The starting design is a 72-residue helical minibinder that rests helices 1, 3 and 4 against deoxyhypusine synthase from an unclassified Candidatus Micrarchaeota archaeon. All structures and binding outcomes described here are computed rather than measured.

Target sequence: MSMQIKPFDAKSSDITSIISGFSAMGGTARELHAGCRLALDMVRDDECTRLLSISGPAVAIGLKKLFIYSVNKGWFGTIITSGANIVHDLVDAHGGRHYIAQPGEPDALFRKKNFGRIGNIVIDMNDFAKVERTLARVLAPLDGRQIGISELLDAIGAKLPKGSLLRACHDKKVKVYSPGFQDSMLGLHLIFARKKPVIDAISDMPSLANKIYDSKRIGALMLGGGIPKHFAMGSTVLKEGLDYAVNITTGVEYDSSLSGAGLSEGISWKKVKGKYATIHGDYSILFPLLYTYLSANLK

Starting binder sequence: MSFEELFYRVLRIAYEVMKNMPLSDDVEEAKRQIKDNLDIDVTDYETRAVIRLYQIFGSDEFIDFFDSLFGR

In silico complex, binder last:
Amino acid sequence: MSMQIKPFDAKSSDITSIISGFSAMGGTARELHAGCRLALDMVRDDECTRLLSISGPAVAIGLKKLFIYSVNKGWFGTIITSGANIVHDLVDAHGGRHYIAQPGEPDALFRKKNFGRIGNIVIDMNDFAKVERTLARVLAPLDGRQIGISELLDAIGAKLPKGSLLRACHDKKVKVYSPGFQDSMLGLHLIFARKKPVIDAISDMPSLANKIYDSKRIGALMLGGGIPKHFAMGSTVLKEGLDYAVNITTGVEYDSSLSGAGLSEGISWKKVKGKYATIHGDYSILFPLLYTYLSANLK
Amino acid sequence: MSFEELFYRVLRIAYEVMKNMPLSDDVEEAKRQIKDNLDIDVTDYETRAVIRLYQIFGSDEFIDFFDSLFGR
Repeated sequence: MSMQIKPFDAKSSDITSIISGFSAMGGTARELHAGCRLALDMVRDDECTRLLSISGPAVAIGLKKLFIYSVNKGWFGTIITSGANIVHDLVDAHGGRHYIAQPGEPDALFRKKNFGRIGNIVIDMNDFAKVERTLARVLAPLDGRQIGISELLDAIGAKLPKGSLLRACHDKKVKVYSPGFQDSMLGLHLIFARKKPVIDAISDMPSLANKIYDSKRIGALMLGGGIPKHFAMGSTVLKEGLDYAVNITTGVEYDSSLSGAGLSEGISWKKVKGKYATIHGDYSILFPLLYTYLSANLK
Repeated sequence: MSFEELFYRVLRIAYEVMKNMPLSDDVEEAKRQIKDNLDIDVTDYETRAVIRLYQIFGSDEFIDFFDSLFGR
């Protein structure tokens, strides 16, 4: 039956108390509490294969360190991310800089300086030549081999400095998948490289699906939607689905099932044994809060 | 057949069926749809996996997803 709404009581300022205070509220506050609790259960489950799915420009907006910390803490053994996040990790590793755009600055000014824009963020692309040299160094020893994109990303990570997400994943043996990578700026450079592997763009997804199928339990934290989320979820189709599913999304979505579950982002929540939570909001705000909750309650 | 071959087979079947028609969520009807469109016999297990793909994505999004990963 229904739980009574209890007004938030601002007695404490620590993250654990704040999130606990959300449990009897409505709105995104209640969702964040549920998502934090489920994420905590997922990370505490030593028998769970855990995926982190990252859509959108998460690295560019400033979340990179939290991903690195999550990797170093062993919270996720697999990351699925957009090609744009890979590009920005590489640019940042070679001295590229990200800036907050001033309100009203015209795009033409940025193009004149070889800068790109993503919303309120400006990115200096002048260091891409250094990225290309690093790629050439990675690709040449792989000449003649047939490898998947995940193996290529691992090889790239091995050549990056310690402040890089790909480097952290390499050091911790965390598999990185980037569906659609071949269509990114880096994919285009692969086409024109003289010494390079043959890229098997197909085998990564079936290989991940096999690992998921062999796992006792499977869980995912999904930041945004799009291709990374679809890749993560599609990889579960030969298994009974996720045991833990936490999604942070701004979208209003409809479940195609007849369950009556309401606004669900393409995920069927019908009669699966697993648990799920959707947090409706901007993950640039909500993921740092969720991360901080996890950090305060794990160790 | 290896697990990876089975997984790819399921994705390919779903792609070809969804290009032609909405997929039924009834296993027996979905098996008929697959046989009628592709002349392939499938198990109940394979059919349930194809139905799950439809439920996860819907047909238009799955076709776009498949093209993004495996198409030209």

Below, residues numbered up to 72 are the binder's, and all higher numbers are the target's. On helix 1, Phe3, Leu6 and Phe7 gather around target Leu238, while Glu4 hydrogen-bonds to Asn210. On helix 3, Tyr45 and Arg52 hydrogen-bond to the target backbone at Leu238 and Val237, respectively. Helix 4 lays Phe65, Leu69 and Phe70 across a largely nonpolar patch that includes Pro179, Met205 and Phe231.

## Candidate 1

Three substitutions are combined: Glu4→Tyr, Leu53→Phe and Gln55→Asn. Glu4 contacts Pro206 and Asn210, Leu53 rests on Val237, and Gln55 grazes Ser268. The candidate ranks lower than the starting design, which remains the incumbent. In a shifted pose, Phe53 still meets Val237, and Tyr4 lies against Asn210 without the hydrogen bond. That loss may contribute, although no substitution is isolated.

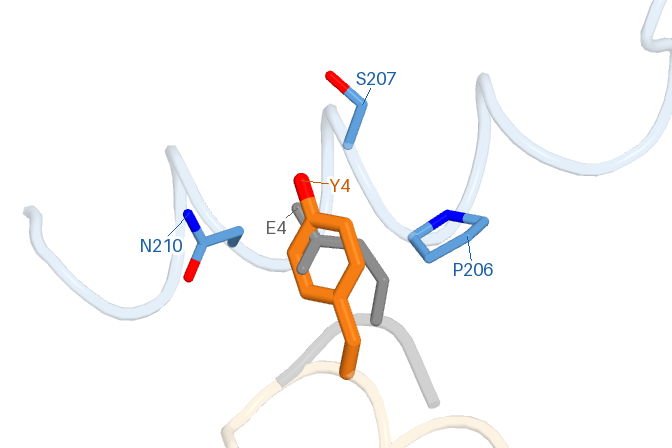
Glu4→Tyr, with the old side chain gray, the new one orange, and target Pro206, Ser207 and Asn210 blue. The close-ups each come from a single predicted structure, whose polar contacts are dashed; only those that persist from model to model count as bonds in the text.

## Candidate 2

This candidate carries Phe7→Leu, Leu11→Pro, Gln55→Phe and Phe70→Lys. Phe7 sits among Met205, Pro206, Ala209 and Leu238, and Phe70 covers Ile202 and Met205. Leu11 and Gln55 only brush Met205 and Ser268, respectively. The set is predicted to weaken binding greatly, and no reliable pose emerges. Lost aromatic packing and a proline within helix 1 are both plausible causes.

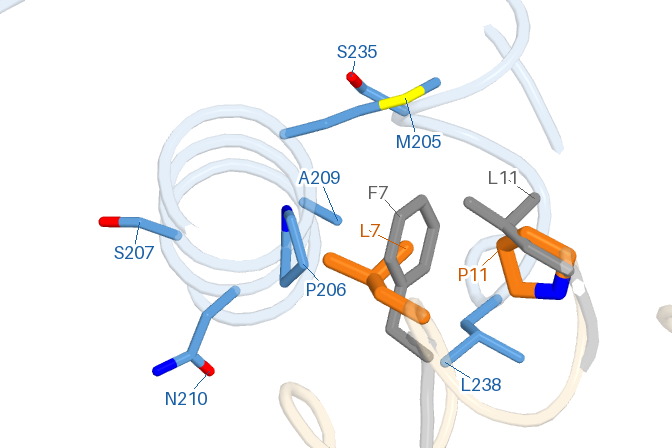
Phe7→Leu and Leu11→Pro, overlaid on the earlier pose, near target Met205, Pro206, Ala209 and Leu238.

## Candidate 3

Glu4→Ser and Arg52→Asn replace the hydrogen-bond partners of Asn210 and Val237. They come with Gln55→Phe, near Ser268, and Phe65→His, where the original ring meets Met205, His230 and Phe231. The result ranks far lower. The binder cannot be placed with confidence, perhaps because the shorter side chains miss their partners and histidine is too polar for its surroundings.

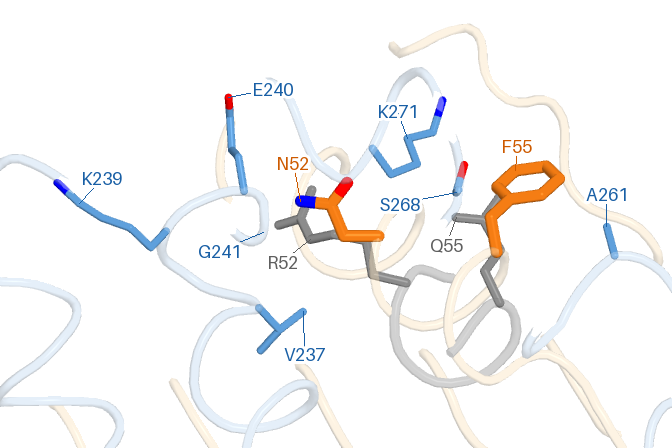
Arg52→Asn and Gln55→Phe, with target Val237, Glu240 and Ser268.

## Candidate 4

The substitutions are Phe3→Lys, Glu61→Ser and Ser68→Glu. Phe3 lies against Ala209, Asn210, Tyr213 and Leu238, Glu61 against His230, and Ser68 just within reach of Gln182 and Ile227. Together they are predicted to be harmful. The pose becomes uncertain, and putting a charge in place of a well-packed ring is a likely contributor.

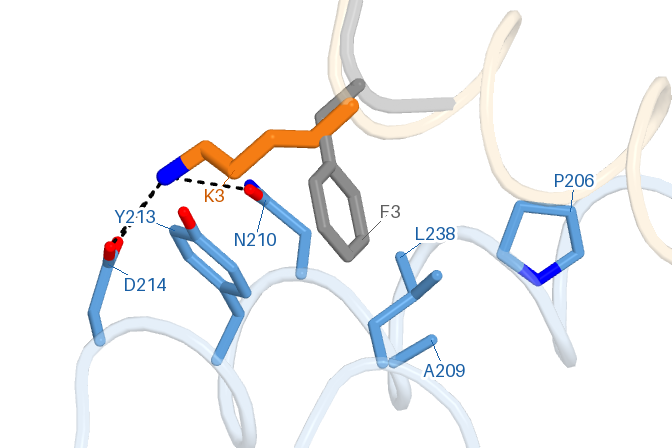
Phe3→Lys beside target Ala209, Asn210, Tyr213 and Leu238.

## Candidate 5

Phe65→Leu alone changes the helix 4 residue that contacts Met205, His230 and Phe231. It ranks higher and becomes the incumbent. Leu65 only skims Pro179, Gly180, Ile202 and Ile227, but the binder resettles: Ala49 reaches Val237, Leu53 reaches Gly234 and Ile56 reaches His230, while Phe70 leaves Ile202 and Met205. The benefit may therefore come from the new seating of helix 3 more than from leucine's own contacts.

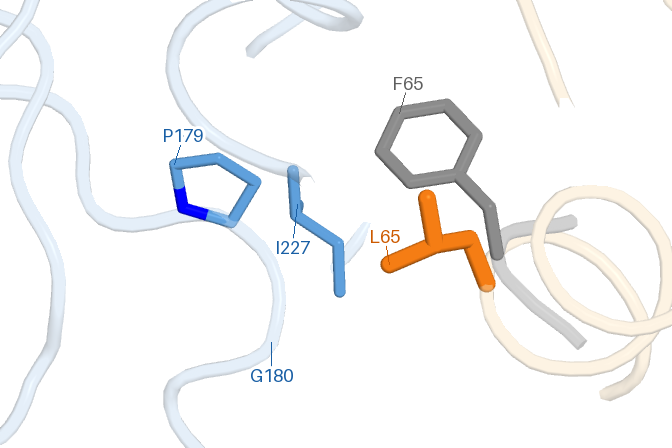
Phe65→Leu, with the old binder overlaid on the new pose, near target Pro179, Gly180 and Ile227.

## Candidate 6

Arg48→Lys alters a helix 3 residue in marginal contact with Glu240. The substitution is predicted to be harmless but offers no gain, so it is not kept. Lys48 has no persistent target contact. Exchanging one positive side chain for another at the rim probably matters little.

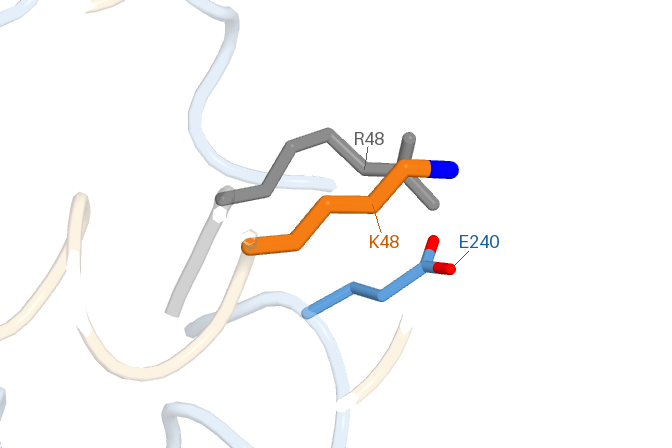
Arg48→Lys and target Glu240.

## Candidate 7

Arg48→Lys returns alongside Leu65→Phe and Ser68→Ala. All three outgoing residues touch the target lightly: Arg48 at Glu240, Leu65 around Pro179 and Ile227, and Ser68 at Ile202. The candidate ranks about level with the incumbent, which stays. Phe65 regains Met205, His230 and Phe231, and the Ala68 backbone hydrogen-bonds to Gln182, but Leu53 loses Gly234 and Ile56 loses His230. Gains on helix 4 appear to offset losses on helix 3.

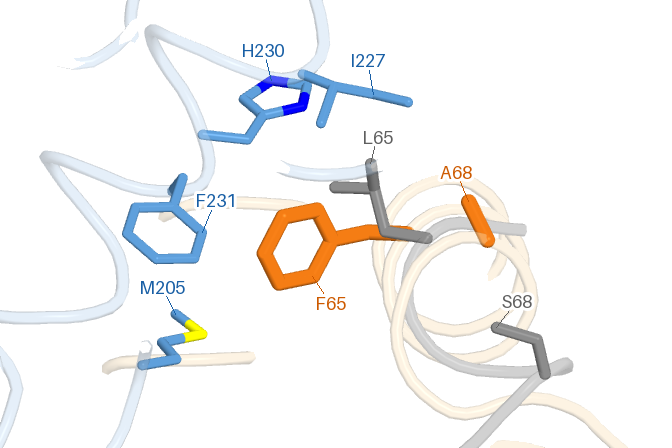
Leu65→Phe and Ser68→Ala, with the old binder overlaid on the new pose, near target Met205, Ile227, His230 and Phe231.

## Candidate 8

Ile56→Trp enlarges a helix 3 side chain that rests on His230 and Met233. It is predicted to weaken binding. Trp56 nevertheless reaches Thr236, Val237, Glu240 and Gly241 and forms hydrogen bonds with Lys270 and Lys271. The pose shifts, parting Ala49 from Val237, Leu53 from Gly234 and Glu61 from Ile227. Accommodating the indole may cost the seating that suits the Leu65 design.

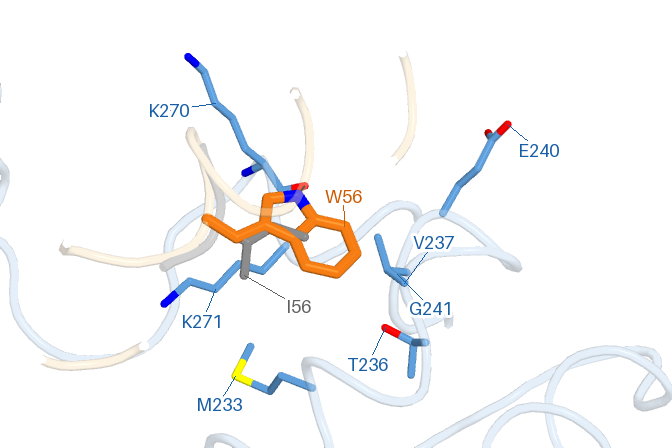
Ile56→Trp, with the old binder overlaid on the new pose, among target Thr236, Val237, Glu240 and Lys270.

## Candidate 9

Tyr8→Leu changes a helix 1 residue with no stable target contact in the incumbent. This candidate ranks lower. Leu8 picks up Ile202 and Pro206, but the binder moves, and Ala49, Leu53 and Ile56 give up the contacts gained in candidate 5. The local gain seems not to repay that disturbance.

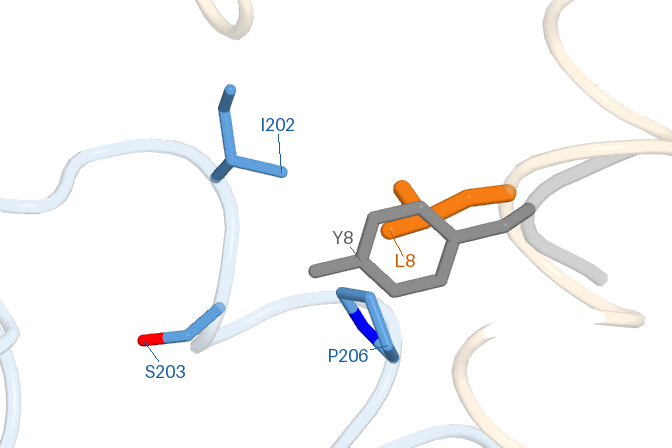
Tyr8→Leu next to target Ile202, Ser203 and Pro206.

## Candidate 10

Leu6→Lys, Arg12→Tyr, Leu53→Phe and Gln55→Arg are made together. Leu6 contacts Leu238, Leu53 contacts Gly234 and Val237, and Gln55 contacts Ile267, whereas Arg12 has no regular target partner. The combination is predicted to be very harmful and yields no dependable pose. A charge beside Leu238 or crowding near Gly234 could be responsible.

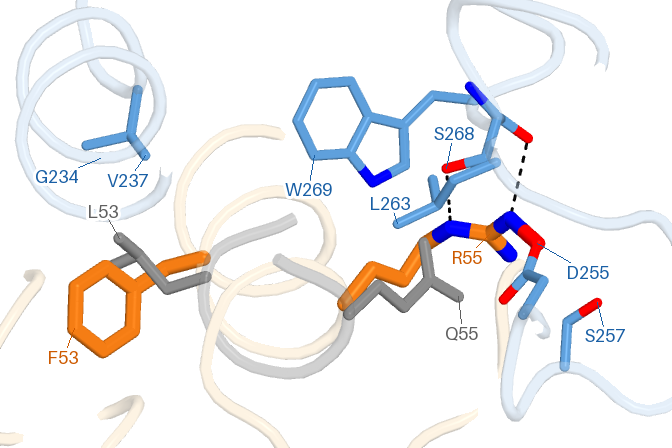
Gln55→Arg and Leu53→Phe, with target Gly234, Val237, Leu263 and Trp269.

## Candidate 11

Here the substitutions are Phe7→Leu, Arg52→Asn and Leu69→Ile. Phe7 spans Met205, Pro206, Ala209 and Leu238, Arg52 lies on Val237 and forms a salt bridge with Glu240, and Leu69 touches Ile202. Predicted binding is much weaker, with the pose unresolved. Shrinking Phe7 and removing the charge pair are likely causes, though neither is tested alone.

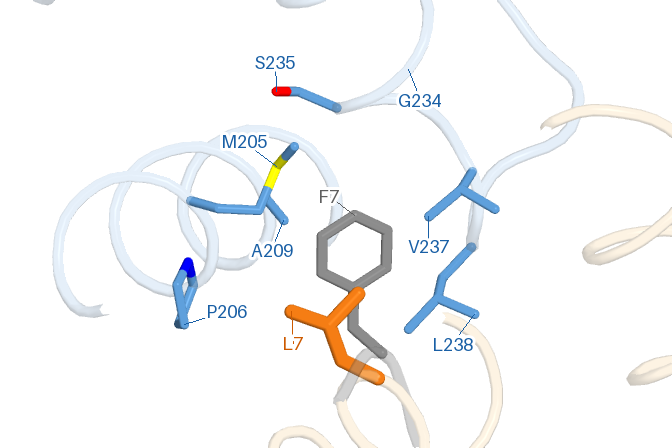
Phe7→Leu among target Met205, Pro206, Ala209 and Leu238.

## Candidate 12

This candidate combines Leu11→Gly, Tyr54→Glu, Phe57→Met and Leu65→Phe. Leu11 meets Pro206, and Phe57 meets Met205 and His230. Leu65 makes only glancing contacts, and Tyr54 none that persist. It ranks far lower and has no trustworthy pose. Glycine may destabilize helix 1, and losing two aromatic residues from helix 3 could affect both fold and interface.

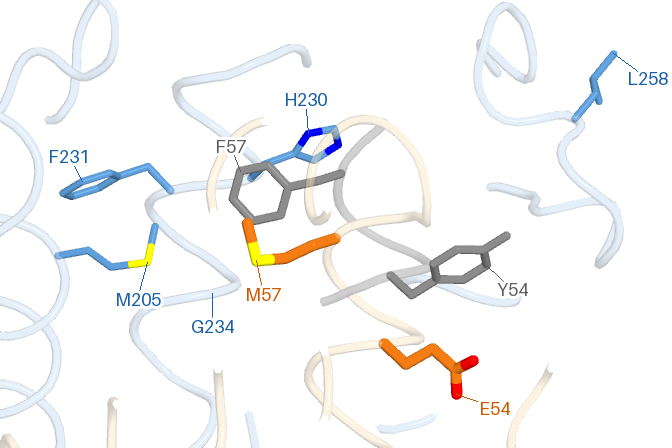
Phe57→Met and Tyr54→Glu near target Met205, His230, Phe231 and Gly234.

## Candidate 13

Ser59→Ala removes a hydroxyl from a helix 4 residue that has no consistent contact with the target. The candidate ranks far below the incumbent, and its placement is uncertain. The interface contacts do not explain this result.

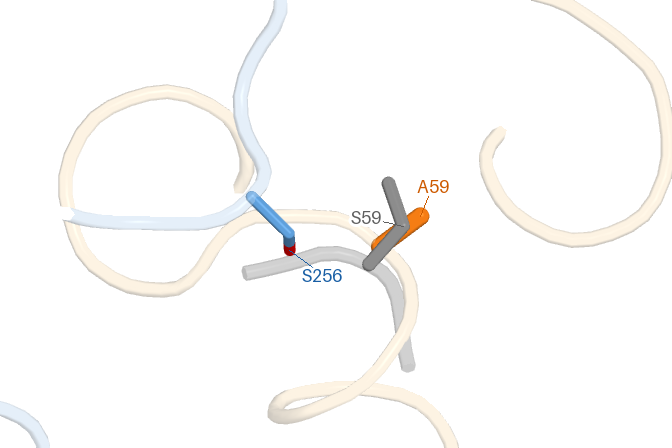
Ser59→Ala, overlaid on the earlier pose, with target Ser256.

## Candidate 14

Tyr8→Arg accompanies Ile56→Ala and Phe57→Leu. Tyr8 has no lasting target contact, while Ile56 and Phe57 share His230 and touch Met233 and Met205, respectively. The prediction is a large weakening of binding, without a credible pose. Trimming two adjacent hydrophobic side chains probably leaves helix 3 too little surface against the target.

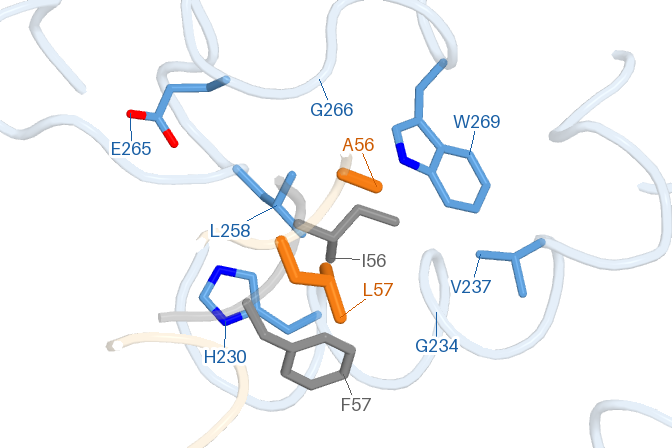
Ile56→Ala and Phe57→Leu, with target His230, Gly234 and Val237.

## Candidate 15

Ile56→Trp and Leu65→Phe are joined by Asp67→Glu. Ile56 rests on His230 and Met233, Leu65 skims the patch around Pro179, and Asp67 has no settled target partner. The candidate ranks far higher, and all three substitutions pass into the new incumbent.

In the shifted pose, Trp56 covers Met233, Thr236, Val237, Glu240 and Gly241, and Phe65 engages Met205, Ile227, His230 and Phe231. Phe7 also gains Gly234, and Leu69 gains Pro179 and Phe231. Trp56 ranks lower when paired with Leu65, so the two aromatic rings may favor the same pose and support each other. Glu67 makes no sustained contact, but its contribution cannot be excluded.

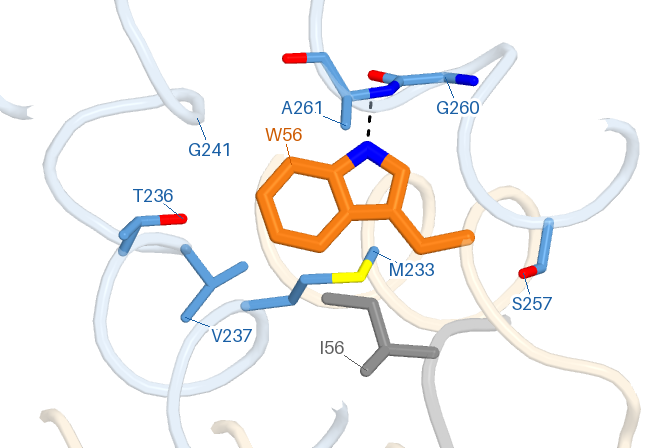
Ile56→Trp against target Met233, Thr236, Val237 and Gly241.

## Candidate 16

The substitutions are Arg48→Lys, Gln55→Ile, Ser59→Pro and Leu69→Ile. Arg48 and Ser59 lack stable target contacts, Gln55 grazes Lys270, and Leu69 lies on Pro179 and Phe231. The set is predicted to be helpful and is carried forward.

Ile55 now sits against Leu263 and Lys270, while Lys48, Val27 and Ile51 gather on target Trp269. Ile69 keeps only Pro179, and Pro59 stays off the interface. Added nonpolar packing around Leu263 and Trp269 is a plausible source of the gain, although no single substitution can be credited.

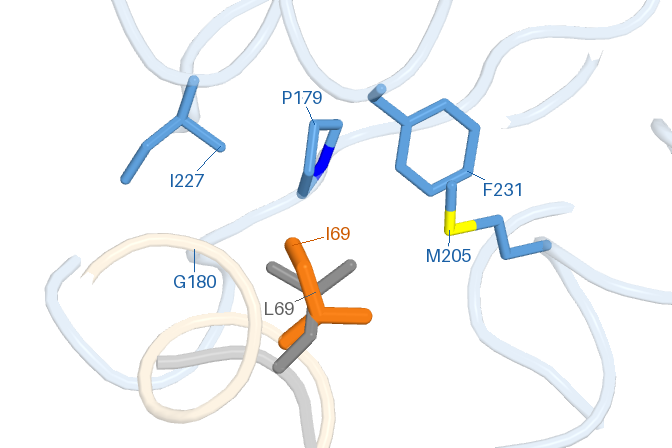
Leu69→Ile near target Pro179, Gly180 and Phe231.

## The resulting design

Candidate 16 is the best design overall. It ranks far higher than the start, and its interface is predicted with confidence. It carries Arg48→Lys, Gln55→Ile, Ile56→Trp, Ser59→Pro, Asp67→Glu and Leu69→Ile, with position 65 back at phenylalanine.

Final binder sequence: MSFEELFYRVLRIAYEVMKNMPLSDDVEEAKRQIKDNLDIDVTDYETKAVIRLYIWFGPDEFIDFFESIFGR

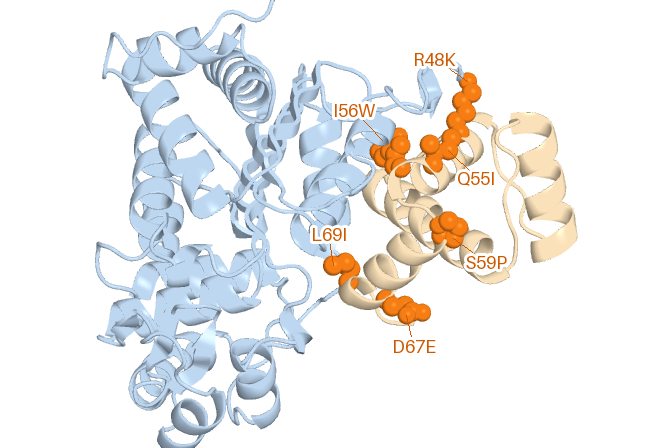
The whole final complex, with the target pale blue, the binder pale orange and side chains that differ from the start as orange spheres.

## What the predictions favor

The predictions favor a broad hydrophobic face edged with a few polar anchors. On helix 1, that means aromatic rings at positions 3 and 7 and leucine at 6 around target Leu238, with Glu4 hydrogen-bonding to Asn210. On helix 3, Tyr45 bonds to the target backbone, and the long, positive Arg52 reaches both the backbone and Glu240. Nonpolar Leu53 and Phe57 cover Val237 and His230, while Ile51, Ile55 and Lys48 extend the interface to Trp269 and Leu263. Tryptophan at 56 is favored in the company of phenylalanine at 65, which lies against Met205, His230 and Phe231.

Candidates that put charges at positions 3 or 6, shrink residues 7, 52 or 57, or place proline or glycine at 11 all rank lower, although each of those changes comes with others. In the Leu65 design, Tyr8→Leu, Ser59→Ala and Ile56→Trp are each disfavored alone. New contacts at one position are thus no guarantee of stronger predicted binding, particularly when they move the rest of the binder.